# Binding a strand and its flanking charges on a bacterial VOC domain

An exposed β-strand poses a mixed chemical problem. Its backbone needs hydrogen-bond partners, its hydrophobic side chains need cover, and nearby charges need water or counter-charges. Our target, a bacterial VOC domain-containing protein, presents all three demands, and the binder is a 94-residue minibinder.

Target sequence: MSASVDPIPEGRHGVIPYIAVAGGVAAIDFYKKAFGATEVFSMQEPGGRIGHAELLIGGNPFYLSDEFPEMDVRGPLAVGGTPVMLHLYVEDVDAVVQRAVGEGATILRPVEDQFYGDRGGKVRDPFGHVWWIATHKEDVSPEELRLRAERLFGGA

Starting binder: MSEEDKLLEEGLKELKKATKNPKMKKEFDRNWDRIAASLEWFIERAFAESDDDGDLELEKMIVSNAEDGKPLLTIKIKAEKKGKKWKLTIEAEQ

Modelled complex:
Amino acid sequence: MSASVDPIPEGRHGVIPYIAVAGGVAAIDFYKKAFGATEVFSMQEPGGRIGHAELLIGGNPFYLSDEFPEMDVRGPLAVGGTPVMLHLYVEDVDAVVQRAVGEGATILRPVEDQFYGDRGGKVRDPFGHVWWIATHKEDVSPEELRLRAERLFGGA
Amino acid sequence: MSEEDKLLEEGLKELKKATKNPKMKKEFDRNWDRIAASLEWFIERAFAESDDDGDLELEKMIVSNAEDGKPLLTIKIKAEKKGKKWKLTIEAEQ
Repeated sequence: MSASVDPIPEGRHGVIPYIAVAGGVAAIDFYKKAFGATEVFSMQEPGGRIGHAELLIGGNPFYLSDEFPEMDVRGPLAVGGTPVMLHLYVEDVDAVVQRAVGEGATILRPVEDQFYGDRGGKVRDPFGHVWWIATHKEDVSPEELRLRAERLFGGA
Repeated sequence: MSEEDKLLEEGLKELKKATKNPKMKKEFDRNWDRIAASLEWFIERAFAESDDDGDLELEKMIVSNAEDGKPLLTIKIKAEKKGKKWKLTIEAEQ
């Protein structure tokens, strides 16, 4: 086989999140319902755990597996938190957060207009992963941003 | 050639048989890297869990349409151990 291979496969550019969840089948369903994910590939191992799944969220690759403690693969619920916040832009943040909560997510910060031109909020999904979800509402120039920050936070 | 390598070679042959259907062949070829890696992983798991005679079944691999999530190809793999010998059964459907 003499075919040239592309070292970065099409559609797999950049950083791809690969998360661990407790309950991979349920997690795939959650991301489909709440964030509009589509499944590209899944492999379910004996016993029902997801060994590997590839989704698209917002058109970008997003991978997950079940927990495999025997191979030191643990999710946020097992480790007691996560240092990662996943940022997702959507067309209607109010609708998406409402759907996520309806599917079991917890609001960590209510959806609000932010001084920098986004409307956004923060949720924790049922598997312990943290998401900042936003809709971009306004392009704010650097100068206007400075003026808004001065009014909001005071000082000089 | 190790017994694990022989089983992998057998599995690859069985997967190619399952893809003679033109509809399945298209999706199989597009997803060969995912399918082959999953088979190899499954075989590693089977050998790691193989102290006793019995069988191990990869519940399924699902290749889906990226636009709507509709399944296009489902593959199930069963490995049976009898003594020191392994046999694979592979089923593919759309």

All structures and outcomes here are model predictions; none comes from an experiment.

Initially, the binder's second strand pairs with the target through backbone hydrogen bonds from K60, I62 and S64 to target Q44, S42 and V40. Binder W41, M61 and V63 cover target F41 and M43, while the second helix supplies salt bridges. Each variant is compared with the reference, the best design so far. Mutations always belong to the binder, and target residues are labeled as such.

## 1. F42→L and L58→F

Mutating F42→L and L58→F is computed to be unfavorable. Helix residue F42 grazes target P46, and loop residue L58 lightly touches target Q44, E45 and P46. The variant cannot be placed reliably on the target, which such faint contacts do not explain. The reference stays.

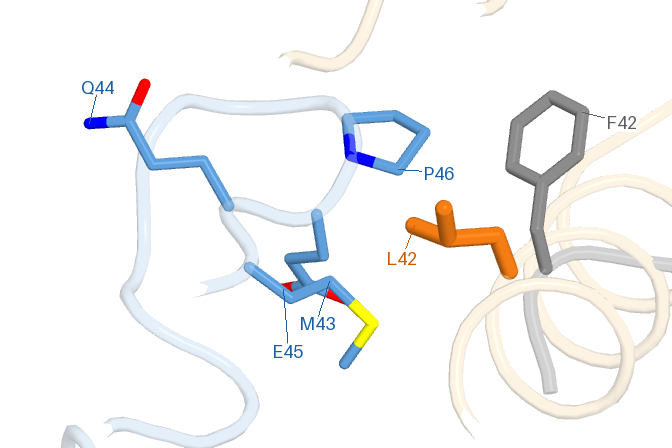
F42→L near target M43, Q44, E45 and P46, with the old side chain gray, the new one orange and target residues blue. Here and below, any dashes link polar atoms that lie close in one sampled model; some don't hold up in repeat predictions, and the text doesn't count them.

## 2. D33→S and I62→T

With D33→S and I62→T, the computed outcome is essentially unchanged. Serine gives up the helix's salt bridge to target R12, while T62 keeps the backbone hydrogen bond to target S42. The bridge may be dispensable, unless threonine offsets its loss. Neither mutation is kept.

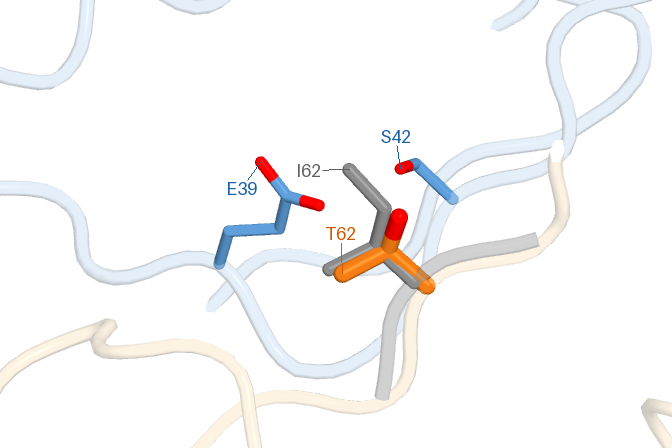
I62→T beside target E39 and S42.

## 3. M61→T and I62→S

The pair M61→T and I62→S is computed to be unfavorable. In the reference, M61 lies against target F41 and M43, and I62 pairs with target S42; the variant has no dependable binding geometry. Shorter, polar side chains plausibly cover less hydrophobic surface, and serine favors strands less than isoleucine does. Both are discarded.

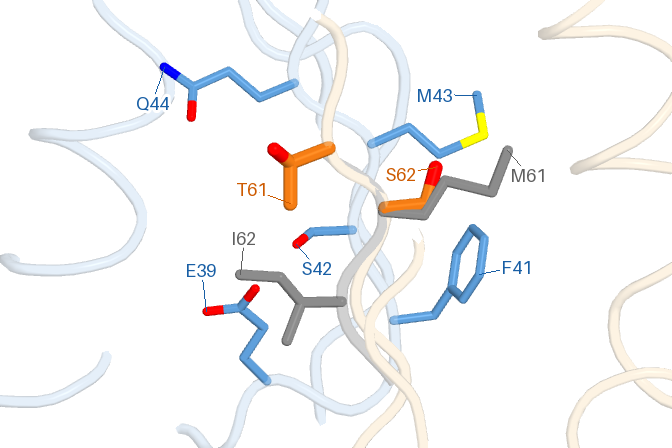
M61→T and I62→S with target E39, F41, S42, M43 and Q44.

## 4. R45→L and A66→V

Combining R45→L with A66→V is computed to be strongly unfavorable. Helix residue R45 forms a salt bridge with target E45, despite nearby target R49, and loop residue A66 hydrogen-bonds through its backbone to target T38. The variant's placement is uncertain. Leucine cannot replace the charge pair, though valine may also contribute. The reference stands.

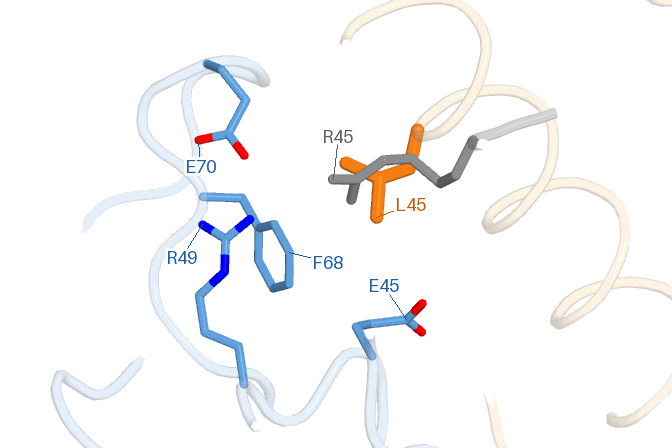
R45→L among target E45, R49, F68 and E70.

## 5. D33→K and I62→E

D33→K together with I62→E is computed to be unfavorable, and no trustworthy complex emerges. Lysine would put a positive charge where aspartate pairs with target R12. Glutamate, a poorer strand former, might weaken the pairing with target S42. Either could be responsible, and both are dropped.

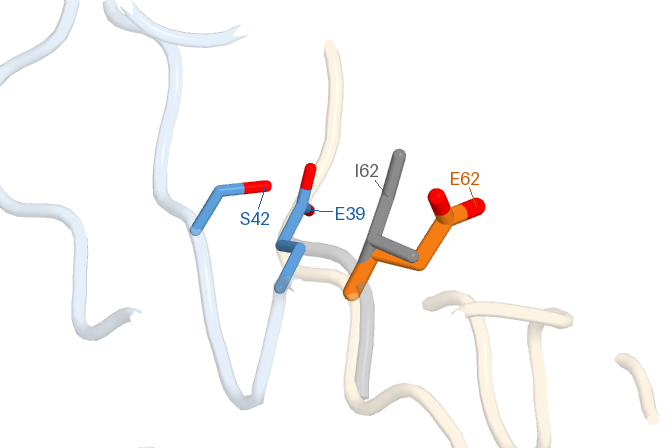
I62→E beside target E39 and S42.

## 6. F42→Y and G69→A

For F42→Y and G69→A, the computed effect is unfavorable. F42 only brushes target P46, as G69 in the third strand does target T38 and E39. Adding a hydroxyl and a methyl leaves the docking unresolved, for reasons these contacts do not reveal. Neither carries forward.

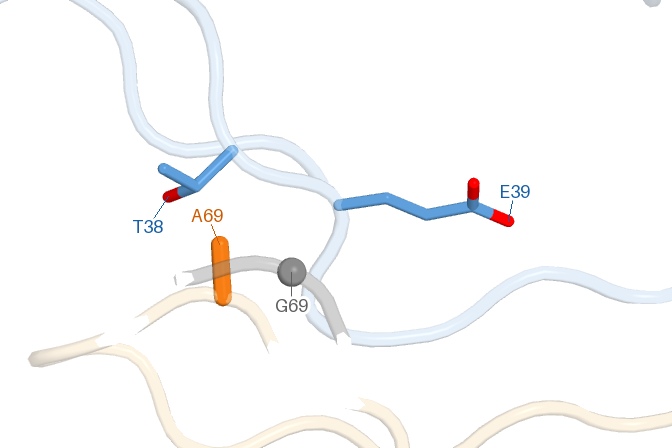
G69→A near target T38 and E39.

## 7. I62→T and G69→D

Pairing I62→T with G69→D is computed to be favorable. T62, β-branched like isoleucine, preserves the backbone bond to target S42. Where glycine made only glancing contact, D69 rests against target K32 and T38, forms a salt bridge with that lysine and hydrogen-bonds to the backbone of target E39. Binder S64 also gains contact with target E39. The carboxylate offers a plausible explanation, but is never tested alone. This variant becomes the reference.

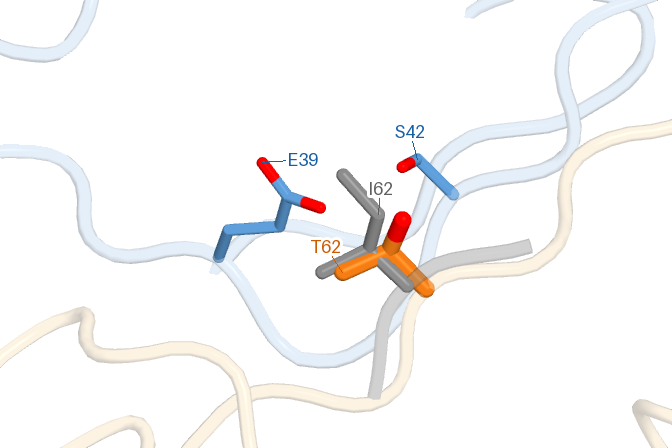
I62→T with target E39 and S42.

## 8. F42→R and K60→Y

The mutations F42→R and K60→Y are computed to be strongly unfavorable. In the reference, F42 now sits against target P46, and K60 pairs with the backbone of target Q44. The variant finds no reliable placement. Tyrosine could in principle make the same backbone bond, so the cause is unclear. The reference is retained.

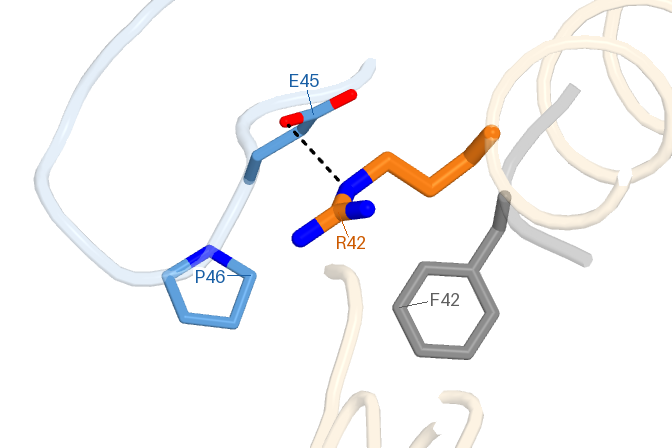
F42→R near target E45 and P46.

## 9. L56→W and N65→R

L56→W with N65→R is computed to be about neutral. In the first strand, tryptophan loses leucine's faint contact with target P46. R65, like asparagine, merely skims target E39, without a salt bridge. Binder E59 gains contact with target P46, while F42, S64 and D69 lose their packing against target P46, E39 and K32, respectively. The variant is set aside.

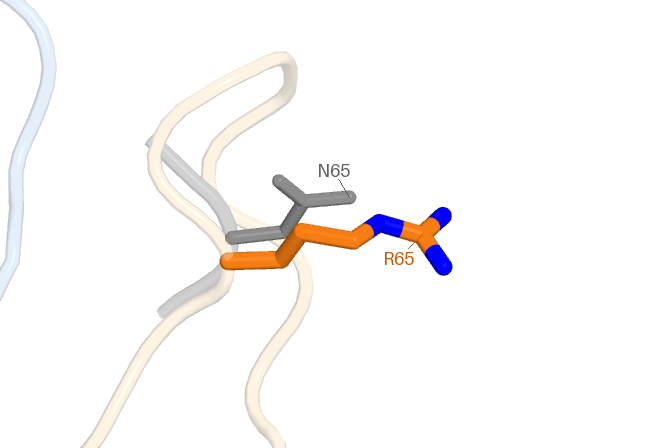
N65→R, with no target residue close enough to draw.

## 10. S38→G and A66→P

Making S38→G and A66→P is computed to be favorable. Glycine reduces the helix's contact with target M43 to a light touch. P66 keeps alanine's backbone bond to target T38 and its contact with target L56, and also reaches target V40. The proline ring may cover this hydrophobic patch while stiffening the loop, although glycine's share is unknown. Both enter the reference.

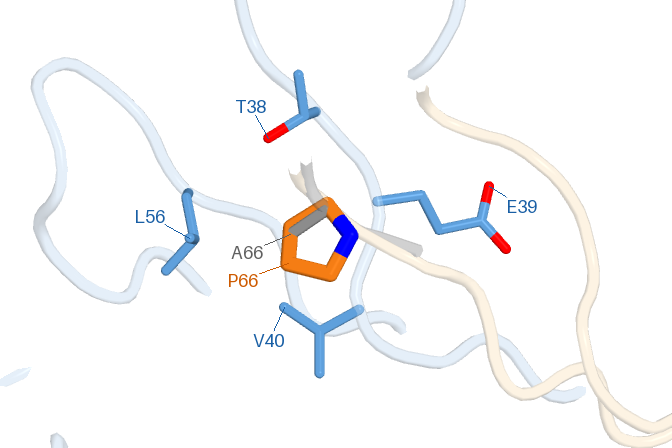
A66→P against target T38, E39, V40 and L56.

## 11. R45→Y and P66→T

The computed result of R45→Y and P66→T is strongly unfavorable. Tyrosine leans on target P46 but forfeits the salt bridge to target E45. T66 retains proline's contacts with target T38, V40 and L56. As with variant 4, the missing arginine is a reasonable suspect, but both variants also put a β-branched residue at position 66. Neither mutation is adopted.

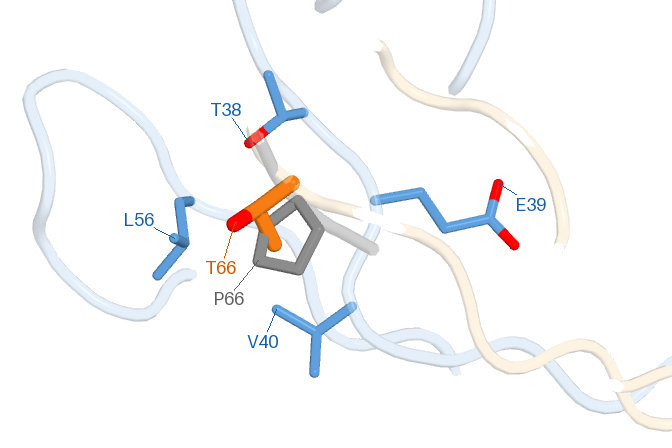
P66→T with target T38, E39, V40 and L56.

## 12. F42→N and E49→L

F42→N plus E49→L is computed to be favorable. Neither helix position has a steady target contact in the current reference; afterward, N42 just reaches target M43 and L49 stays clear. Binder E59 settles against target M43, nears the like charge of target E45 and loses a backbone bond to target Q44. Binder W41 leaves target F68, and L58 leaves target M43. These shifts do not readily explain the gain. Both mutations carry forward.

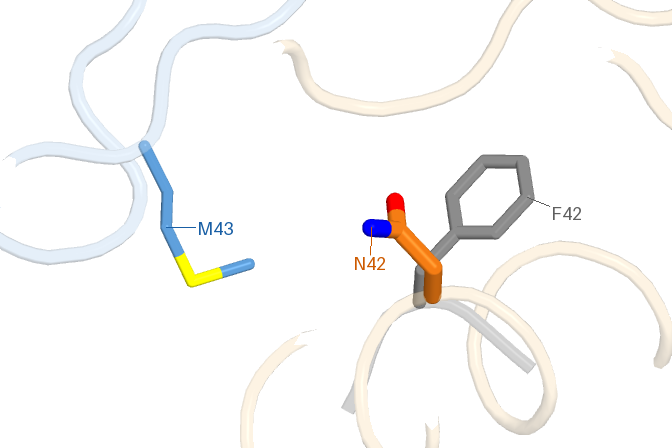
F42→N near target M43.

## 13. G38→E and D69→E

Introducing G38→E and D69→E is computed to be strongly unfavorable, with no convincing arrangement of the complex. Glutamate at 38 would bring bulk and charge close to hydrophobic target M43. At 69 it preserves the charge, but its extra methylene may misalign the bonds to target K32 and the backbone of target E39. The reference holds.

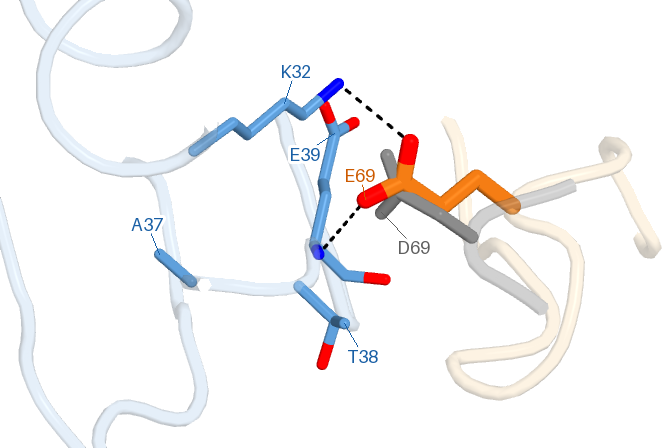
D69→E near target K32, A37, T38 and E39.

## 14. A36→S and D55→E

Together, A36→S and D55→E are computed to be favorable. Neither position, in the second helix and first strand respectively, contacts the target steadily before or after. Binder R45 even loses a salt bridge to target E70, so the contacts leave the gain unexplained. This is the new reference.

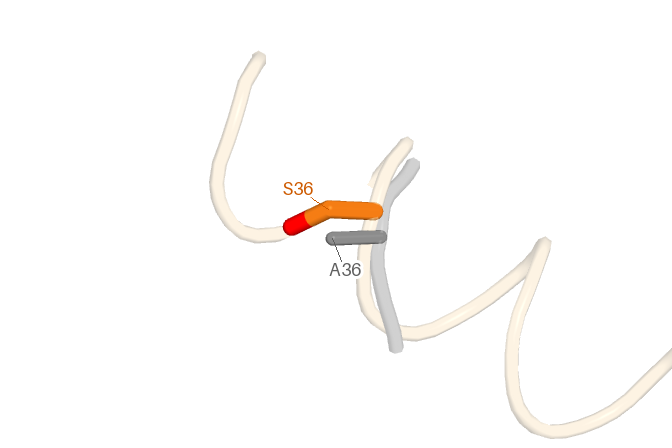
A36→S, with no target residue within drawing range.

## 15. L56→I and N65→D

With L56→I and N65→D, the computed outcome hardly moves. Position 56 still lacks a steady target contact, and D65 grazes target E39 as asparagine does. Since either charge is tolerated at 65, this side chain probably engages the target little. The reference is unchanged.

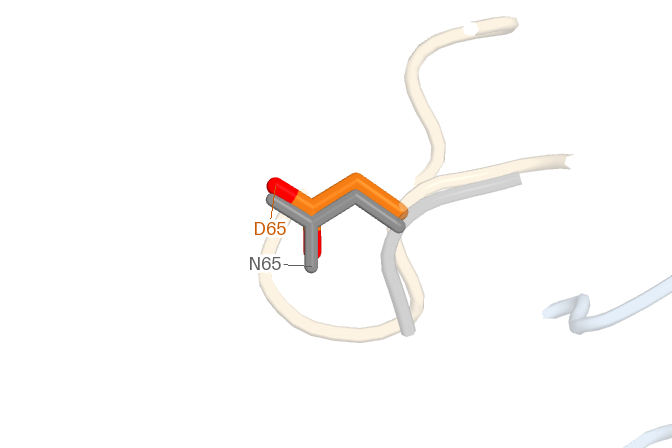
N65→D, with no target residue near enough to show.

## What the predictions favor

The best design is variant 14, carrying A36→S, S38→G, F42→N, E49→L, D55→E, I62→T, G69→D and A66→P. It is computed to be far more favorable than the start, with a confidently predicted interface.

Final binder: MSEEDKLLEEGLKELKKATKNPKMKKEFDRNWDRISAGLEWNIERAFALSDDDGELELEKMTVSNPEDDKPLLTIKIKAEKKGKKWKLTIEAEQ

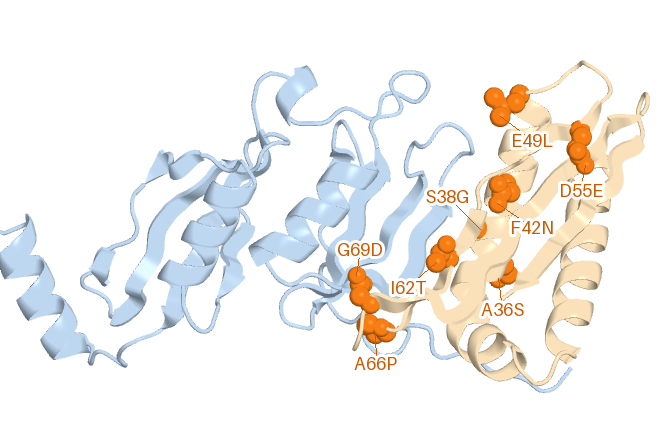
The final complex, with the target pale blue, the binder pale orange and side chains that differ from the start as orange spheres.

The predictions favor a binder strand whose positions 60, 62 and 64 pair with target Q44, S42 and V40, with a β-branched residue at 62. Hydrophobic W41, M61 and V63 cover target F41 and M43, and proline at 66 meets target V40 and L56. Around this core, they favor aspartate at 69 for target K32 and arginine at 45 for target E45. Binder R34 pairs with target E54 but is never varied, while the bridge from D33 to target R12 appears more negotiable.

Because mutations come in pairs, the cautions are inferences. The predictions discourage shortening M61, removing the charge at 45, lengthening D69, placing glutamate at 38 or 62, and putting a positive residue at 33 facing target R12.